# Side-chain recognition between a minibinder and a HicB-like antitoxin

The target was a protein containing a HicB-like antitoxin domain, and the sequence used may represent only one domain of it.

Target sequence: MQQLNIKVEIFKEDDIYVALCPSLNVSSFGETIEEAKKSLVEALEIFIEECSEMGTLDQVLEESGFTRDNQTWKPRETVIEERVALAI

Its binding site combined a strand, Val26 to Phe29, with a helical surface on which Ala43, Ile46 and Phe47 lay among glutamates. The binder was an 82-residue minibinder that faced this site with four strands.

Starting binder sequence: MYLDDLPEEVQEIVRDALADVGYVIDEDVPNRFNVEDGGNGKILVSITFRVEGDPEGRVYKAFLVVDLNEKTARVRRLRRIR

Modelled complex:
């Protein structure tokens, strides 16, 4: 049995929450943070099922920066997060 | 994002797939949806909606895989959220 660990970011947009898995660029939404997270998990499960059915799951995960340790796929680690201001 | 923001062909595919499983979207009430690239000519659509003629005003969320080449969709998940 394989496991996939992901990072999740939550944003508020207008009157709704958006949950994003940045590594796979999959998102979903909900009226609450918990609903947005639940919906993201559902979307990710479907995305994974589709990739598995096509035989492309390992390739997609590797191209998205995941590494496998035994039966667990882990996302790349964030070393630093910064804000950078650019004049436009 | 709202269902009307999608190409009309995709909207109809989504409506038909939900109707086939017994859920006719109430078009008089706003719905909200999200679209992700599914690869290989497919997209993943999620939508929150109310059902036409439902006196309780229940709200549902569905997840569909739309095959743009076959012009079909499969309802993968569906549940009541309110």

Every structure described here, and every gain, loss or lack of change in binding, was computed rather than measured.

## Trial 1: Phe63 to Tyr

Changing Phe63 to Tyr, in the binder's third strand, was predicted to impair binding. The ring still lay against target Ser39, Glu42, Ala43 and Ile46, and it added hydrogen bonds to the first two. However, binder Lys61 lost its salt bridge to target Glu35, which may have outweighed them.

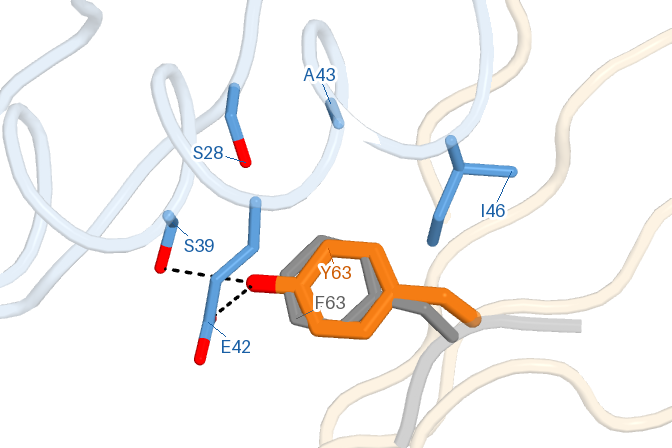
Phe63 to Tyr, with the old side chain in gray, the new one in orange, and target residues including Ser39, Glu42 and Ile46 in blue. These views use one predicted model apiece and draw its polar contacts as dashes; some don't hold up in repeat predictions, and the text doesn't count them.

## Trial 2: Arg76 to Glu

Arg76 to Glu, in the fourth strand, was strongly disfavored by the calculation. Arginine had formed salt bridges with target Glu49 and Glu50. Glutamate kept the contact with target Ile46 but put a negative charge beside Glu50, probably turning attraction into repulsion. Binder Arg77 also lost its bridge to Glu49.

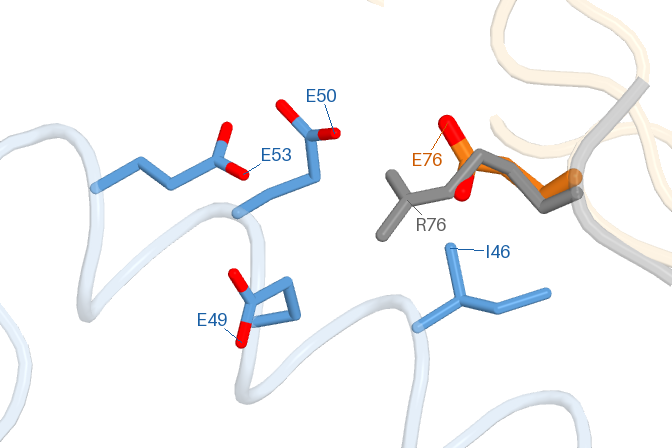
Arg76 to Glu, with target Ile46, Glu49, Glu50 and Glu53.

## Trial 3: Asn34 to Phe

Asn34 to Phe, in the first strand, left computed binding about the same. Hydrogen bonds to target Ser27 gave way to broader packing against target Ile16, Val18 and Ser27 through Phe29, apparently an even exchange. Asparagine was retained.

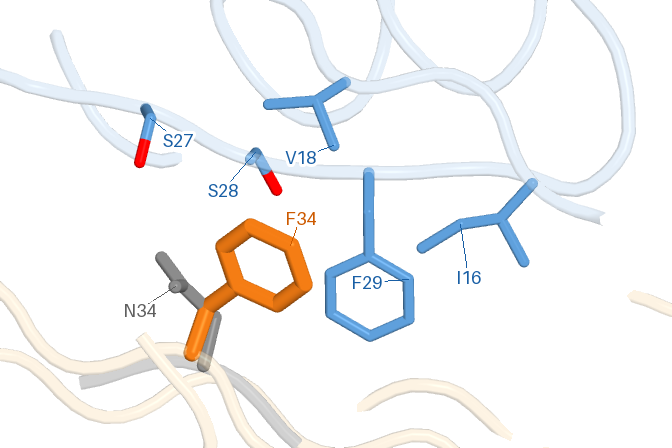
Asn34 to Phe, with target Ile16, Val18, Ser27 and Phe29.

## Trial 4: Ile81 to Lys

With Ile81 changed to Lys, in the terminal loop, predicted affinity fell. Isoleucine had only grazed target Glu35, whereas lysine formed a salt bridge with it, and binder Arg76 gained another with target Glu53. These contacts did not explain the decline.

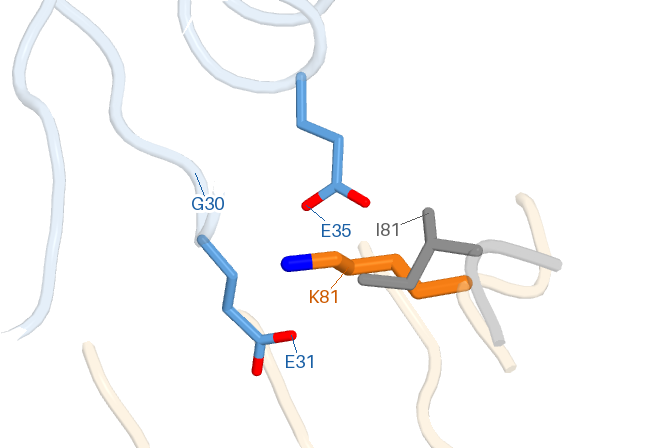
Ile81 to Lys, with target Glu31 and Glu35.

## Trial 5: Phe33 to Leu and Arg79 to Lys

Phe33 to Leu in the first strand, together with Arg79 to Lys in the fourth, was computed to be highly unfavorable. Position 33 stayed in marginal contact with target Phe29. Lys79 kept the salt bridge to target Glu42 but lost arginine's bridge to Glu35 and hydrogen bond to Ser39, while binder Lys61 also lost its bridge to Glu35. Lysine probably could not span as many partners as the broad guanidinium group, although neither substitution was tested alone.

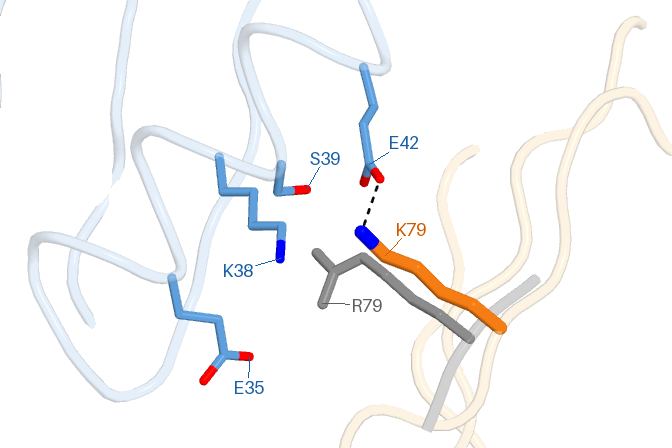
Arg79 to Lys, with target Glu35, Lys38, Ser39 and Glu42.

## Trial 6: Glu36 to Tyr and Lys61 to Leu

When Glu36 to Tyr in the first strand was paired with Lys61 to Leu in the third, computed binding went down. Tyrosine kept the hydrogen bond to the backbone of target Ser27 but lost that to its side chain. Leucine gave up lysine's salt bridge to target Glu35 and hydrogen bonds to Ser39 and the Phe29 backbone, and binder Arg79 no longer bonded to Ser39. Damage to this polar network was a plausible cause, though the two effects could not be separated.

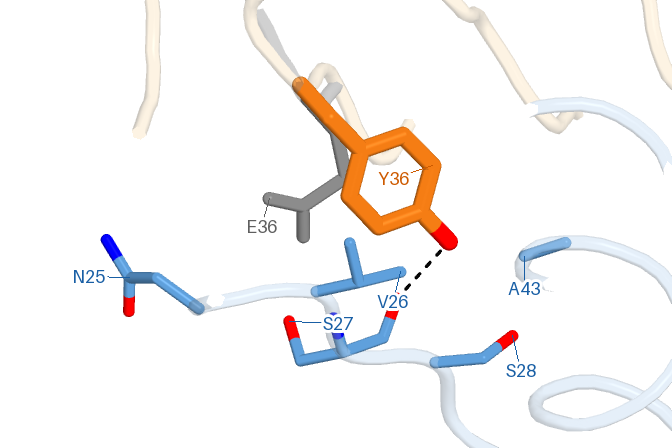
Glu36 to Tyr, with target Val26 and Ser27.

## Trial 7: Arg32 to Lys

Arg32 to Lys, in the first strand, was neutral in the calculation. Both long, positively charged side chains rested against target Ile16 and Phe29.

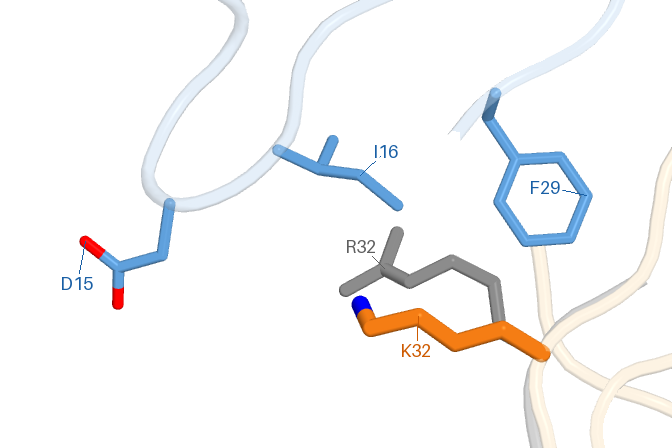
Arg32 to Lys, with target Asp15, Ile16 and Phe29.

## Trial 8: Phe33 to Met

Phe33 to Met made little difference to predicted affinity. Either residue only brushed target Phe29. Elsewhere, binder Leu44 shifted from target Ala43 and Ile46 to Phe47, and binder Glu36 lost its packing against target Ser27, at no evident net cost.

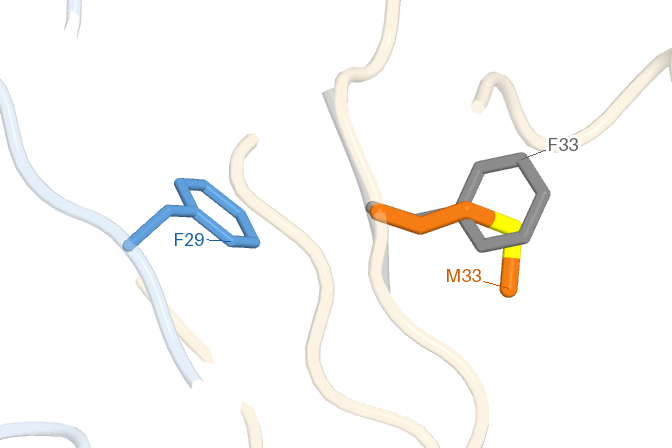
Phe33 to Met, with target Phe29.

## Trial 9: Phe33 to Ile

Phe33 to Ile was also computed to be neutral. The branched side chain had as little contact with target Phe29 as the ring, suggesting a peripheral position.

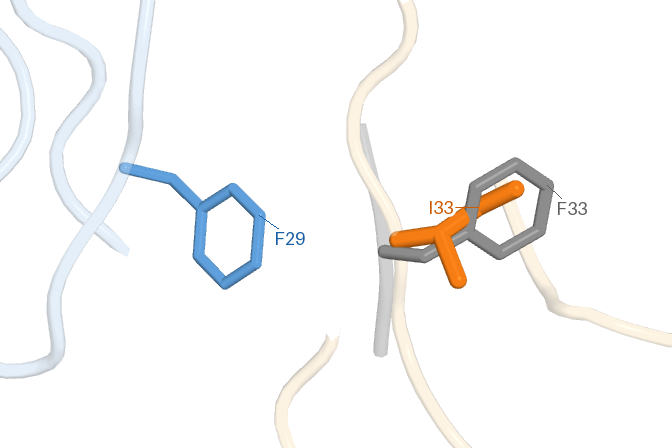
Phe33 to Ile, with target Phe29.

## Trial 10: Ile81 to Thr

Ile81 to Thr left predicted binding essentially unchanged. Threonine, like isoleucine, scarcely reached target Glu35, and binder Glu36 again lost its packing against target Ser27. The starting sequence remained the best design so far.

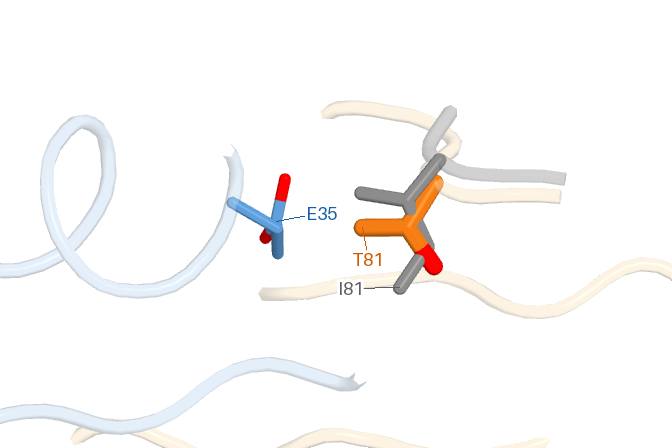
Ile81 to Thr, with target Glu35.

## Trial 11: Phe33 to Trp and Gly38 to Leu

Phe33 to Trp and Gly38 to Leu, both in the first strand, were together predicted to improve binding, and both were carried forward. Glycine had made no stable contact, whereas leucine reached target Phe47 and Glu50. Tryptophan stayed at the fringe of target Phe29, and binder Glu36 ceased to lie against target Ser27. The nonpolar surface added by leucine was a plausible explanation, but the gain could be assigned only to the pair.

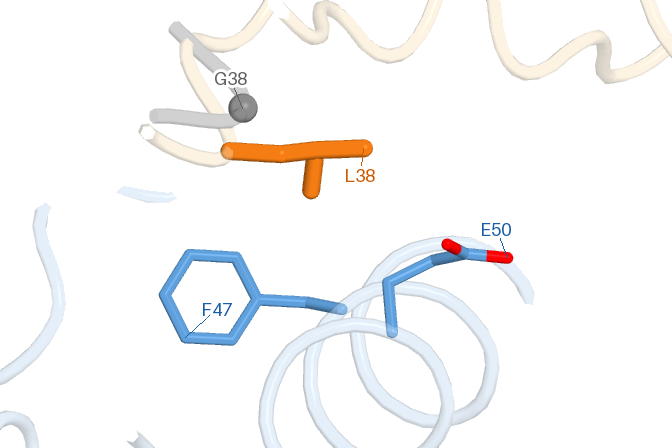
Gly38 to Leu, with target Phe47 and Glu50.

## Trial 12: Glu36 to Ile

On this new background, Glu36 to Ile was favored by the calculation and was kept. Isoleucine gave up the hydrogen bonds to target Ser27, held the contact with Val26 and added one with Phe47. An uncharged side chain may have suited these nonpolar neighbors better than a carboxylate, which is costly to withdraw from water.

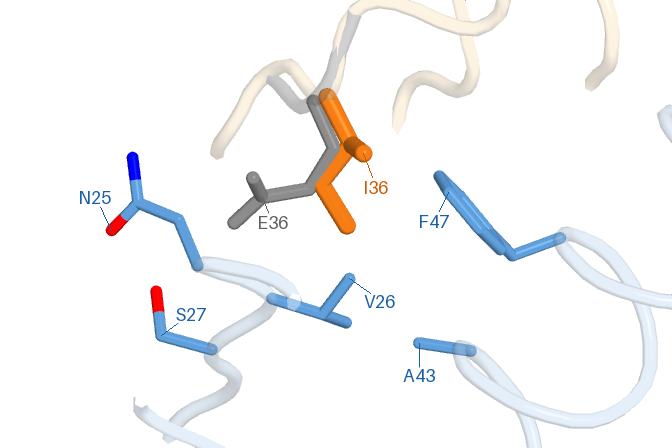
Glu36 to Ile, with target Val26, Ser27 and Phe47.

## Trial 13: Ser46 to Glu

With Ser46 changed to Glu, in the second strand, predicted affinity rose, and this became the best design so far. Serine had lacked a lasting contact. Glutamate hydrogen-bonded to target Ser28 and lay against both Ser28 and Phe29, while binder Thr48 and Lys61 also settled onto Phe29. Closer packing around that ring may have supplied the benefit.

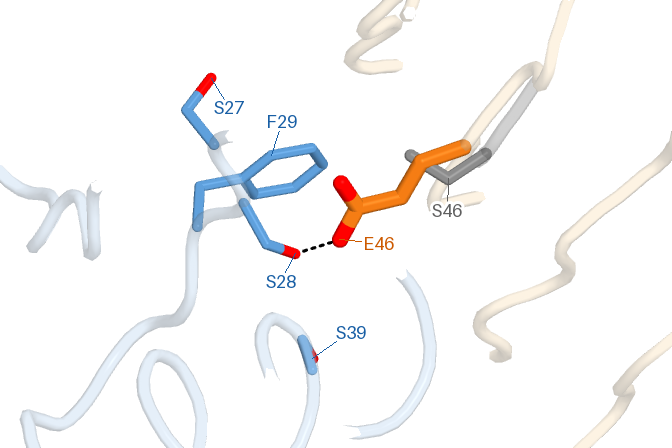
Ser46 to Glu, with target Ser28 and Phe29.

## Trial 14: Glu46 to Thr

Glu46 to Thr left computed binding level with that of the best design so far, so glutamate stayed. Threonine lost the contacts with target Ser28 but still met Phe29. This suggested that reaching the ring mattered more than the charge or the hydrogen bond.

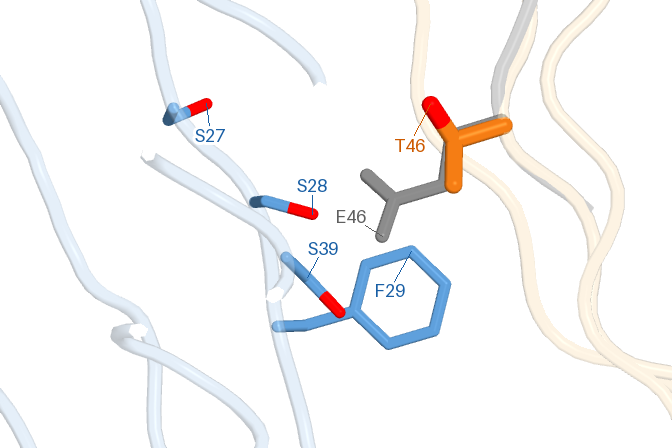
Glu46 to Thr, with target Ser28 and Phe29.

## Trial 15: Ile36 to Asn

Ile36 to Asn had no clear effect on predicted affinity and was not adopted. Asparagine stayed against target Val26 and traded the Phe47 contact for a hydrogen bond to the Ser27 backbone. The similar showing of two such different neutral residues supported the idea that glutamate's charge had been a liability here.

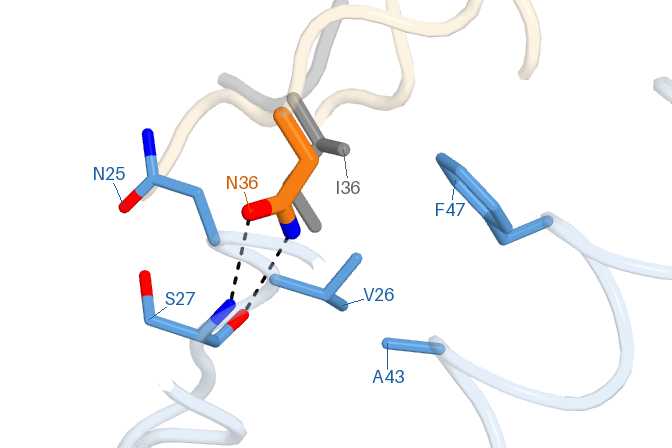
Ile36 to Asn, with target Val26, Ser27 and Phe47.

## Trial 16: Met1 to Thr

Met1 to Thr, at the binder's amino terminus, was neither favored nor disfavored by the calculation. Only a glancing contact with target Phe29 disappeared, and methionine was retained.

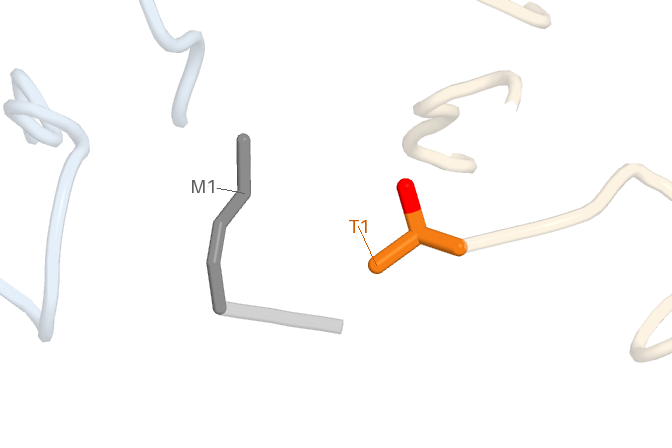
Met1 to Thr, with the old binder laid onto the new pose and no target residue near enough to be drawn.

## Trial 17: Phe63 to Tyr and Arg82 to Gln

Phe63 to Tyr, combined with Arg82 to Gln in the terminal loop, left computed binding about the same, and neither was kept. Tyrosine again hydrogen-bonded to target Ser39 and Glu42, while glutamine replaced a salt bridge to target Glu31 with a hydrogen bond. Unlike in trial 1, binder Lys61 kept its bridge to target Glu35. That may explain the milder result, although the background and the second substitution also differed.

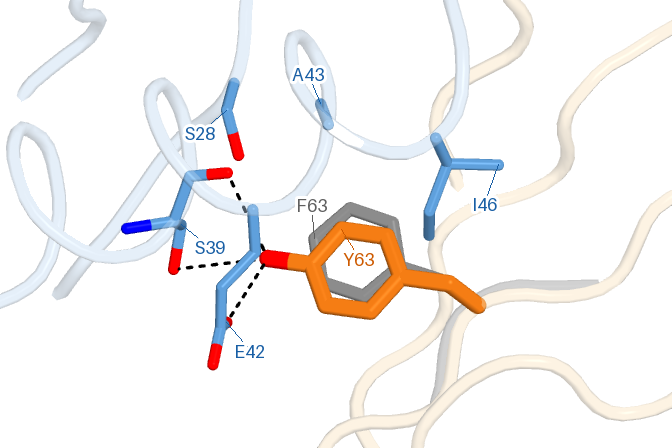
Phe63 to Tyr, with target Ser39, Glu42, Ala43 and Ile46.

## The best design and the target's preferences

The best design overall came from trial 13 and carried Phe33 to Trp, Glu36 to Ile, Gly38 to Leu and Ser46 to Glu. Its predicted binding was far better than that of the start, and its interface was modelled with confidence.

Final binder sequence: MYLDDLPEEVQEIVRDALADVGYVIDEDVPNRWNVIDLGNGKILVEITFRVEGDPEGRVYKAFLVVDLNEKTARVRRLRRIR

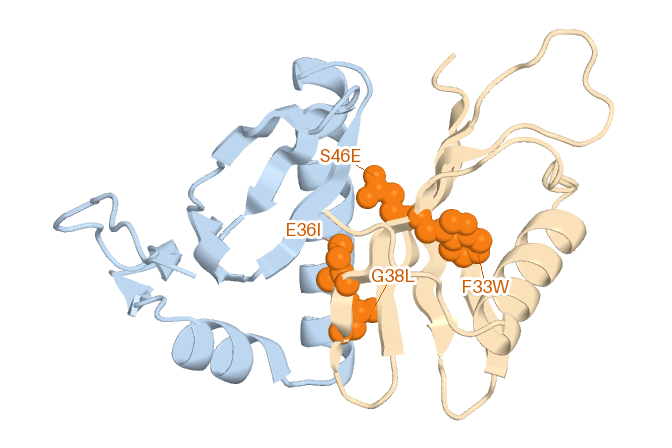
The final complex, with the target in pale blue, the binder in pale orange and the side chains that differ from the start as orange spheres.

Opposite the target's helical glutamates, the predictions favored positive charge, supplied by binder Lys42, Lys61, Arg74, Arg76, Arg77 and Arg79. Among these, binder Leu44 and Phe63 covered target Ala43 and Ile46, while Leu38, introduced with Trp33, extended the packing to target Phe47. Along the target's strand, the predictions favored an uncharged Ile or Asn at binder position 36 and a side chain able to reach target Phe29, such as Glu or Thr, at position 46. Binder positions 1, 32, 33 and 34 tolerated the single substitutions tried.

The calculation argued most clearly against a negative charge at binder position 76. It also disfavored lysine at 81, tyrosine alone at 63, and the paired changes that removed Lys61 or Arg79. An added hydrogen bond or salt bridge did not by itself ensure a predicted gain: the favored variants all added packing while preserving the polar network around target Glu35 and Ser39.